The target was an ABM domain-containing protein from Betaproteobacteria, and the sequence used may represent only one domain of it. The site comprised a helical stretch, the loop following it and neighbouring β-strands.

Target sequence: MFARVTHVQAKPEKLAEIVALYNDSVLPVLQQLQGFKSTFLLTDPASGKGMSITLWETEADRLAGDSDPALRDPIVAVMPLLAAAPVAQGFDAISLT

Starting binder, a 118-residue nanobody (VHH): QLQLVESGGGLVQAGGSLRLSCTASGSGFIMGWFRQGPGKEREFVASIFLYGGITYYADSVKGRFTISRDNAKNTLYLQMNSLKSEDTAVYYCAAGNFIFTPDGEAHWGKGTRVTVSS

In silico complex, binder last:
């Protein structure tokens, strides 16, 4: 499995709105993409920091998902709520359970 | 297919200014600048999201650097004012679809060197 880990910084008081958009707009698109396995959104409400972890079957599936045009409108809605540019990294994901 | 060519680097006195340019041969949804100082890892400087023109800056450059884009020329700019010795680095232009990914989806230029002397 392959993971995309994306770090985000919410603007003040915008973290709950980001979570809602992720759940209502981003997640439904991800669920339709080839090789999508699961996603987690970790948050620290005190700092407004967040981290999304999205799991894919293959690296090719992750790369195709990262650029899929269906994600454009959900991402455009999230960007104004961020105080910093999101930066992502790819990882091999090993299930230990 | 996407090619990025940086220019505008050079030697400048502390407190001075430079403008970096990056000409792209293709399109991406986000463009930005990263930099790498001697013995350091590459770090984020600034980015612009092409839809809506939303900009982001590293805290270390806020108020001093301005990112902009000329849509007609497909050219990204970084106006660097009030330069400090800590700004000495090779500056890289980068492009991506929605987010920057250092390992393969961001396209990188060869870089342009900025040296700030005191």
């Amino acid at each position: 499995m392959f993971a995309r880990v994306t770090h985000v910084q919410a603007k003040p008081e915008k973290l709950a709105e980001i979570v809602a958009l992720y759940n209502d707009s981003v997640l439904p698109v991800l669920q339709q993409l080839q090789g999508f396995k699961s996603t987690f959104l970790l948050t620290d409400p005190a700092s407004g920091k967040g981290m999304s972890i999205t799991l894919w079957e293959t690296e090719a599936d992750r790369l195709a998902g990262d650029s899929d045009p269906a994600l454009r409108d959900p991402i455009v809605a999230v960007m104004p709520l961020l105080a910093a540019a999101p930066v992502a990294q790819g990882f091999d994901a090993i299930s230990l359970t | 297919q996407l090619q990025l060519v940086e220019s505008g680097g050079g030697l400048v006195q502390a407190g001075g200014s430079l403008r970096l340019s990056c000409t792209a041969s293709g399109s991406g949804f986000i463009m930005g600048w990263f930099r790498q100082g001697p013995g350091k890892e590459r770090e984020f400087v600034a980015s612009i999201f092409l839809y809506g023109g939303i900009t982001y800056y590293a805290d270390s450059v806020k108020g001093r650097f301005t990112i902009s884009r000329d849509n007609a020329k497909n050219t990204l700019y970084l106006q660097m004012n009030s330069l400090k010795s800590e700004d000495t680095a090779v500056y890289y232009c980068a492009a991506g679809n929605f987010i920057f990914t250092p390992d393969g989806e961001a396209h990188w230029g060869k870089g342009t060197r900025v040296t700030v002397s005191s």

No binding measurements were involved; every structure and outcome was predicted. Residues were numbered sequentially along each chain, not by an antibody scheme. Each variant was made from and compared with the best design at that point, termed the parent.

Variant 1 combined Tyr51→Gln and Tyr56→Asn. Binder Tyr51 had rested against target Arg72, while Tyr56 had covered target Met79 and the Leu82–Ala85 loop and hydrogen-bonded to the Met79 backbone. Evaluation of the pair suggested poorer predicted binding, and the parent was retained. The variant could not be placed reliably on the target. Small amides may have replaced the aromatic surfaces poorly, although the two effects were not separable.

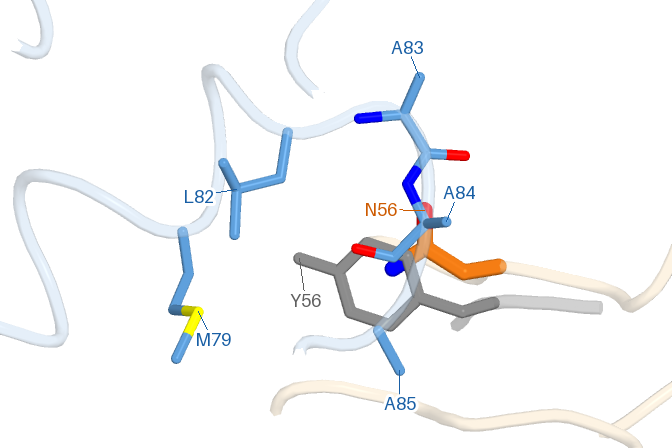
Tyr56→Asn beside target Met79 and Leu82–Ala85, with the old side chain in gray, the new one in orange and target residues in blue. The close-ups each come from a single predicted structure, whose polar contacts are dashed; a bond that most other predictions lack is treated as absent in the text.

Variant 2 carried Phe98→Thr and Phe100→Trp. Binder Phe98 had contacted target Asp66, Ser67, Asp68, Leu71, Arg72 and Ile75, and Phe100 had shared a main-chain hydrogen bond with target Ala88. The combination impaired predicted binding and was dropped. No dependable binding geometry emerged. Removing a ring with such broad contacts was a plausible cause, but the bulkier tryptophan could also have contributed.

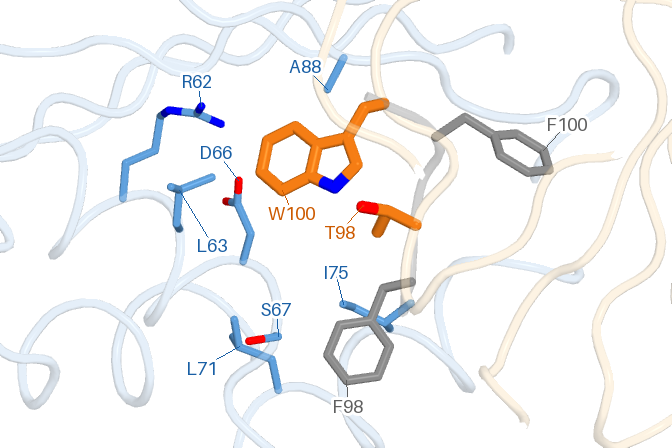
Phe98→Thr and Phe100→Trp overlaid on the parent's pose, with target residues including Asp66, Leu71, Ile75 and Ala88.

Variant 3 introduced Tyr56→Trp and Phe98→Tyr, replacing the binder rings that lay against target Met79 and Leu82–Ala85 and against the target's helical stretch, respectively. In terms of predicted binding, this was a large improvement, and the variant became the parent. Trp56 covered much the same patch, now hydrogen-bonding to the backbone of target Leu82. Tyr98 contacted target Ser67, Arg72 and Ile75 and bonded to the Asp68 backbone, while binder Pro102 gained contact with target Val87. Rings bearing hydrogen-bond donors probably suited these surfaces, where nonpolar atoms adjoined accessible backbone, but neither mutation could be credited alone.

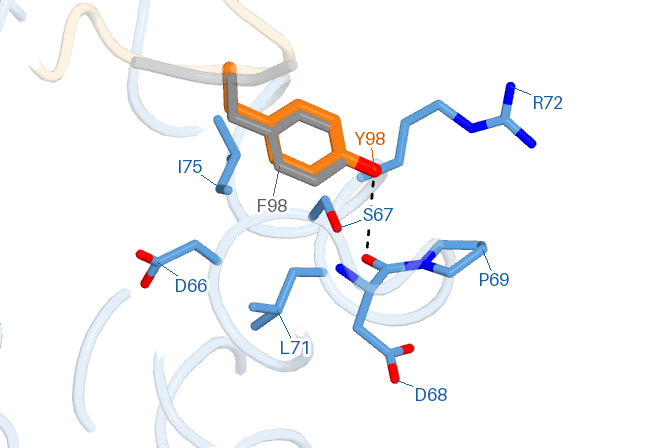
Phe98→Tyr with target Asp66–Pro69, Leu71, Arg72 and Ile75.

Variant 4 paired Phe100→His with Thr101→Lys. Both binder residues had engaged target Ala88, the former through the main chain and the latter by packing. The predicted effect was much weaker binding, and neither mutation was kept. The binder's position was left uncertain. Added polarity and charge may have disturbed the segment that paired with the target strand.

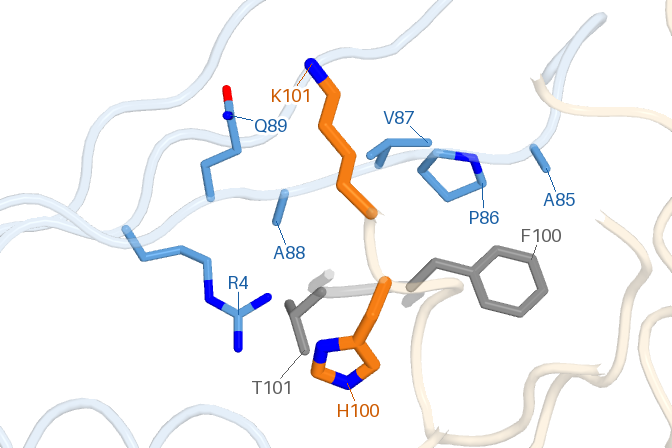
Phe100→His and Thr101→Lys overlaid on the parent's pose, with target Arg4 and Ala85–Gln89.

Variant 5 carried Tyr51→Asn alone, removing a ring that touched target Arg72 and Val76. It behaved in the model as a compromised binder and was discarded. Asn51 made no persistent contact, although binder Tyr98 gained one with target Asp66. Asparagine was probably too short to reach the helix.

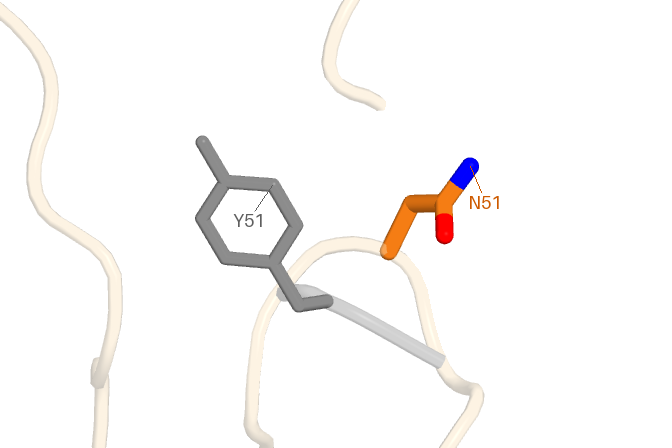
Tyr51→Asn with the parent superimposed on the variant's pose and no target residue within drawing distance.

Variant 6 combined the reversion Trp56→Tyr with Glu105→Asp. Binder Trp56 had covered target Met79 and Ala83–Ala85 and bonded to the Leu82 backbone; Glu105 had touched the like-charged target Asp66. Following these mutations, the target was expected to be bound less well, so the parent stood. Tyr56 recovered its earlier contacts, and Asp105 formed a salt bridge with target Arg62 while remaining near Asp66. Binder Asp103 lost a hydrogen bond to the backbone of target Gly90. The result was consistent with a preference for tryptophan at position 56, without isolating it.

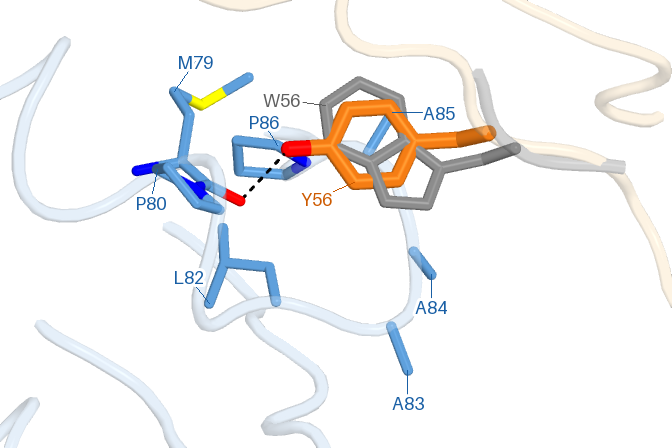
Trp56→Tyr with target Met79, Pro80 and Leu82–Pro86.

Variant 7 introduced Glu105→His, replacing the acidic side chain next to target Asp66. Assessment suggested essentially unchanged predicted binding, and glutamate was retained. His105 had no stable partner, while binder Tyr98 picked up contact with Asp66. Any relief of charge repulsion may have been small or offset by lost packing.

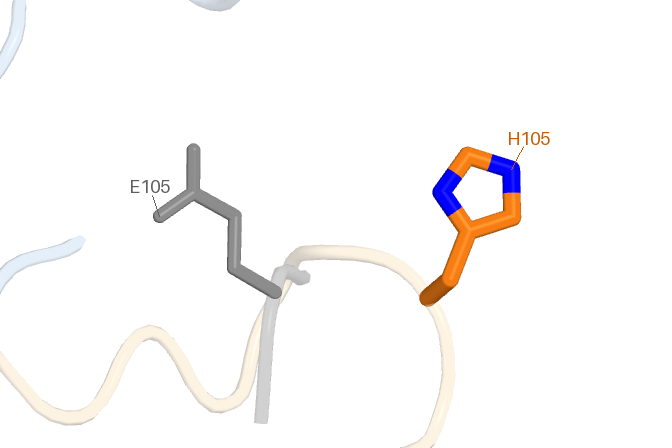
Glu105→His with the parent superimposed on the variant's pose and no target residue near enough to show.

Variant 8 carried Phe49→Arg, at a ring seated against target Val76 and Met79. This mutation was notable for severely impairing predicted binding, and it was rejected. No reliable complex was obtained. Burying a charged group against these hydrophobic side chains was presumably costly.

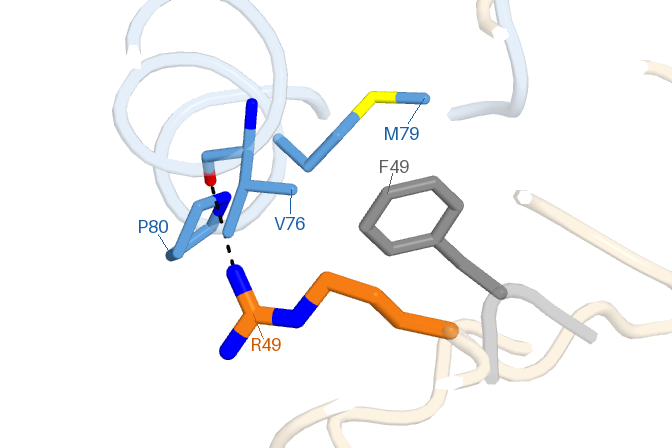
Phe49→Arg with target Val76, Met79 and Pro80.

Variant 9 introduced Ile99→Phe, where isoleucine had contacted target Thr6, Pro86 and Val87. For predicted binding this was a step forward, and the variant became the parent. Phe99 kept Thr6 and Pro86 and exchanged Val87 for target Arg4, Asp66 and Ala88. Binder Tyr98 gained contact with Asp66 and a hydrogen bond to the target Arg72 backbone, and Phe100 added a main-chain bond with Pro86, although binder Asp103 lost its bond to target Gly90. The larger ring probably filled the space between strands and helix more completely.

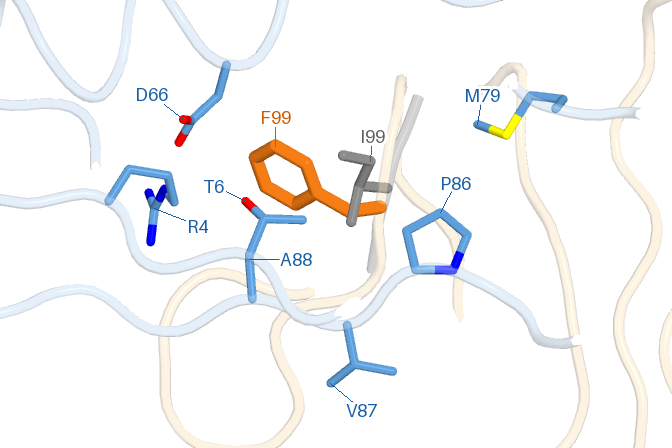
Ile99→Phe with target residues including Arg4, Thr6, Asp66 and Pro86–Ala88.

Variant 10 carried Phe29→Asn, at a residue that only grazed target Arg72. The likely effect was neither stronger nor weaker computed binding, and the parent was kept. Asn29 made no lasting contact, while binder Asp103 regained its bond to target Gly90. The peripheral ring apparently contributed little.

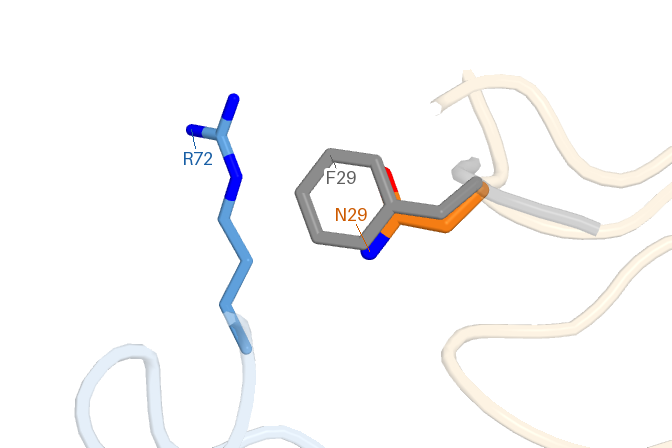
Phe29→Asn with target Arg72.

Variant 11 combined Asn97→Phe and Gly104→Asp. Binder Asn97 had touched target Ser67, whereas Gly104 had no consistent contact. The variant behaved as an improved binder in the prediction and became the parent. Phe97 still lay against Ser67, Asp104 likewise lacked a partner, and the bond from binder Asp103 to the target Gly90 backbone returned. Broader packing or an altered loop conformation might have helped, but the contacts did not settle the cause; the same bond had returned in variant 10 without benefit.

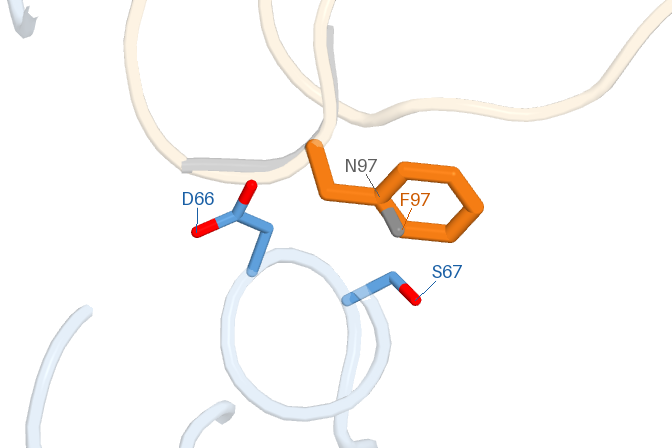
Asn97→Phe with target Asp66 and Ser67.

Variant 12 introduced Tyr98→Lys. The tyrosine had contacted target Asp66, Ser67, Leu71, Arg72 and Ile75 and hydrogen-bonded to the backbones of Asp68 and Arg72. After this mutation, the target was predicted to be bound far less well, and tyrosine was retained. The binder adopted a different pose, in which Lys98 held no steady contact. A flexible, charged chain seemed unable to replace the ring, even with acidic target residues nearby.

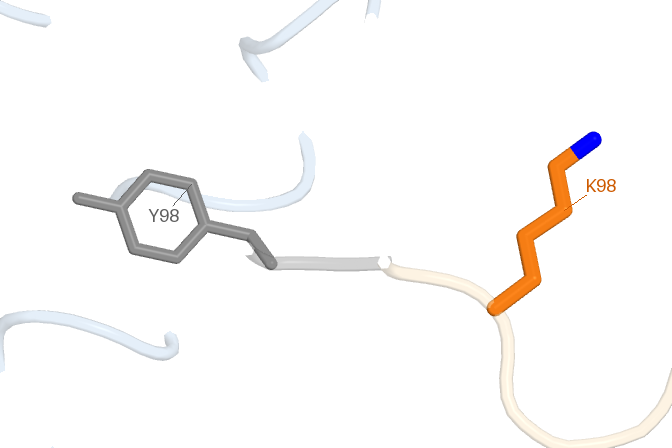
Tyr98→Lys with the parent superimposed on the variant's pose and no target residue in drawing range.

Variant 13 paired Ile54→Phe with Trp56→Gly. Binder Ile54 had rested on target Met79 and Pro80, and Trp56 on Met79 and Leu82–Ala85. Modelling suggested much poorer binding, and the pair was discarded. Gly56 no longer engaged the target, and Phe54 lay on target Ala83 and Ala84. Binder Phe49 moved from target Val76 to Ala85, which binder Phe44 ceased to touch. Loss of the indole probably left a gap around which its neighbours rearranged, although Phe54 may have shared responsibility.

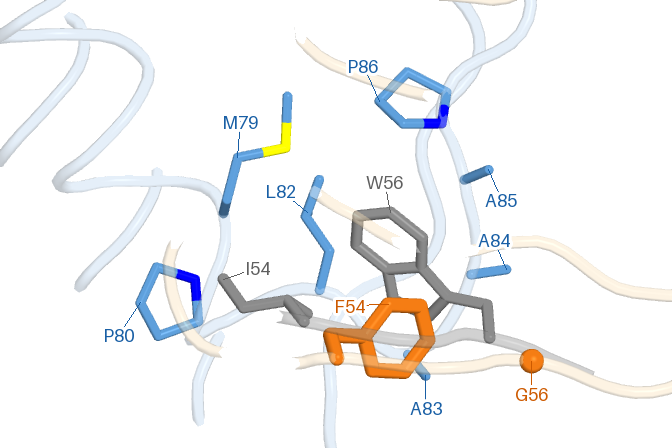
Ile54→Phe and Trp56→Gly with target Met79, Pro80 and Leu82–Pro86.

Variant 14 carried Phe29→Trp and Ile54→Thr. Binder Phe29 had brushed target Arg72, and Ile54 had contacted target Met79 and Pro80. The pair did not appreciably move predicted binding and was not carried forward. Trp29 reached target Pro69, Thr54 kept only Met79, and binder Asp103 lost its bond to target Gly90. Either both positions were tolerant or small gains and losses cancelled.

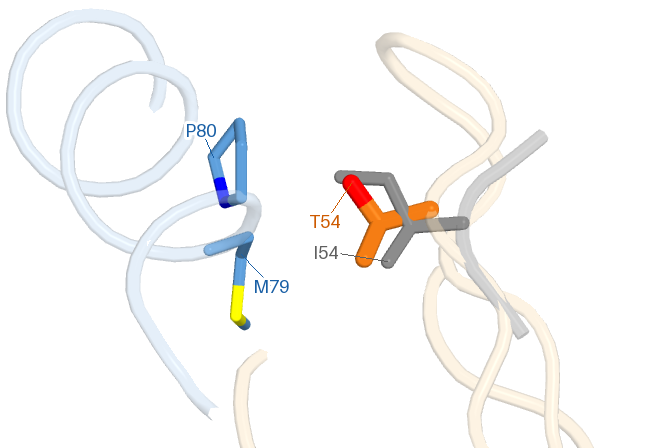
Ile54→Thr with target Met79 and Pro80.

Variant 15 introduced Phe29→Arg at the same marginal contact with target Arg72. In terms of predicted binding, it was neither a gain nor a loss, and the parent remained. Arg29 found no regular partner, supporting the inference that this position lay at a permissive edge of the interface.

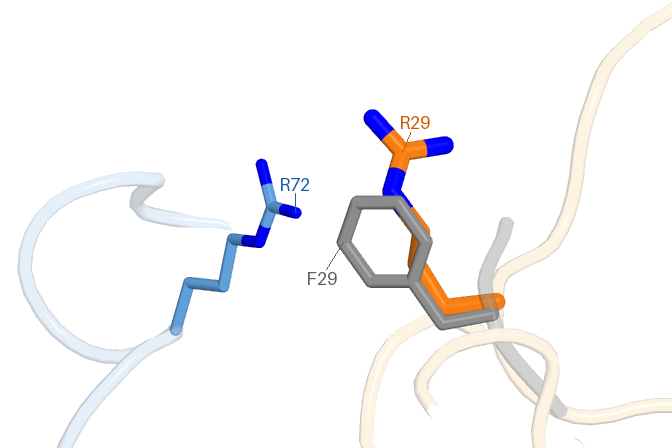
Phe29→Arg with target Arg72.

Variant 16 carried Ile30→Asp, at a residue in only slight contact with target Ala85 and Pro86. The expected effect was much weaker binding, and the mutation was rejected. Asp30 made no sustained contact, and binder Phe99 lost target Thr6. These modest changes did not explain so large an effect. Isoleucine may have supported the binding loop from within, a role poorly suited to a carboxylate.

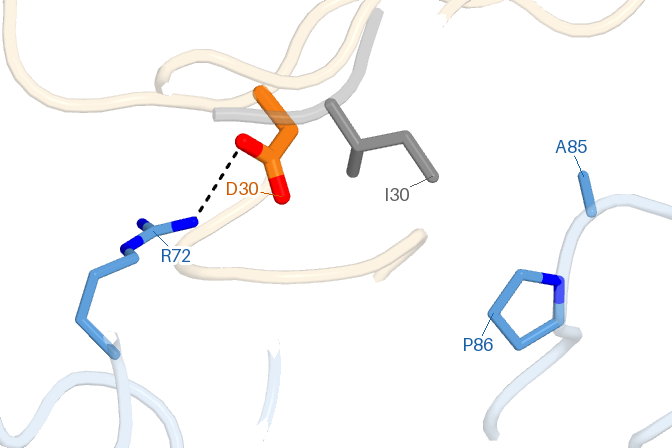
Ile30→Asp with target Arg72, Ala85 and Pro86.

Variant 17 combined Phe99→Trp and Pro102→Ile. Binder Phe99 had contacted target Arg4, Thr6, Asp66, Pro86 and Ala88, and Pro102 had touched target Val87. The variant was modelled as a poorer binder and was not adopted. In a shifted pose, Trp99 occupied the helical patch previously held by binder Tyr98, bonding to the backbones of target Asp66 and Asp68, while Ile102 contacted target Arg62 and Ala88–Gly90. Tyr98 met target Leu63 and lost its Asp68 bond, and binder Phe44 and Phe97 lost target Ala85 and Ser67, respectively. An oversized indole, the loss of proline's rigidity, or both may have displaced the loop.

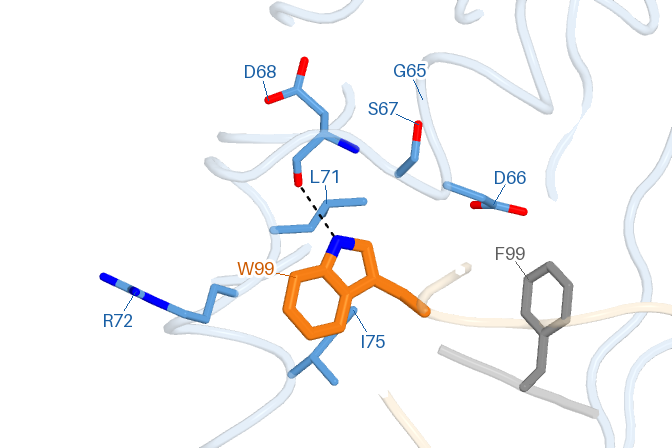
Phe99→Trp with the parent superimposed on the variant's pose, showing target Gly65–Asp68, Leu71, Arg72 and Ile75.

The best design overall was variant 11, which had accumulated Tyr56→Trp, Asn97→Phe, Phe98→Tyr, Ile99→Phe and Gly104→Asp. It was predicted to bind far better than the starting nanobody, and its interface was modelled with confidence.

Final sequence: QLQLVESGGGLVQAGGSLRLSCTASGSGFIMGWFRQGPGKEREFVASIFLYGGITWYADSVKGRFTISRDNAKNTLYLQMNSLKSEDTAVYYCAAGFYFFTPDDEAHWGKGTRVTVSS

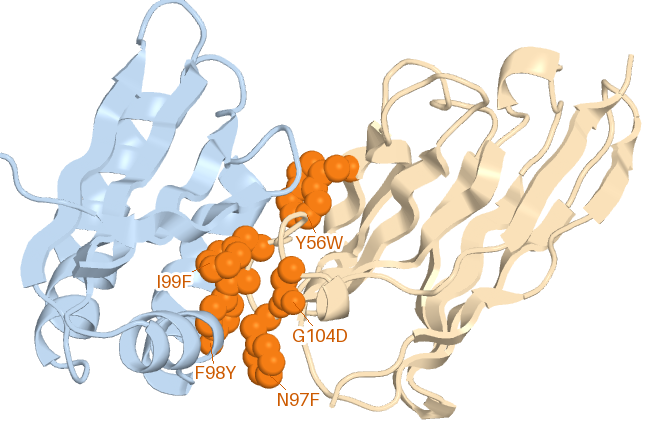
The final complex, with the target in pale blue, the binder in pale orange and side chains differing from the start as orange spheres.

For this target, the predictions favoured aromatic packing combined with hydrogen bonds to the target backbone. Binder Trp56 covered target Met79 and the Leu82–Ala85 loop, and Tyr98 lay along the target's Asp66–Ile75 stretch, each offering a ring with a donor group. Binder Phe99, the only gain traced to a single mutation, bridged the strands and helix. Binder Phe49 and Tyr51 supplied further rings around target Val76, while binder residues 100–103 followed the target's Pro86–Gly90 segment with packing and backbone-directed bonds. Phe97 and Asp104 were favoured as a pair, and binder position 29 accepted varied side chains. The predictions argued against the charged replacements tried at binder positions 30, 49 and 98, against small side chains at 51 and 56, and, on the evidence of paired mutations only, against enlarging Phe99 or disturbing residues 100–102.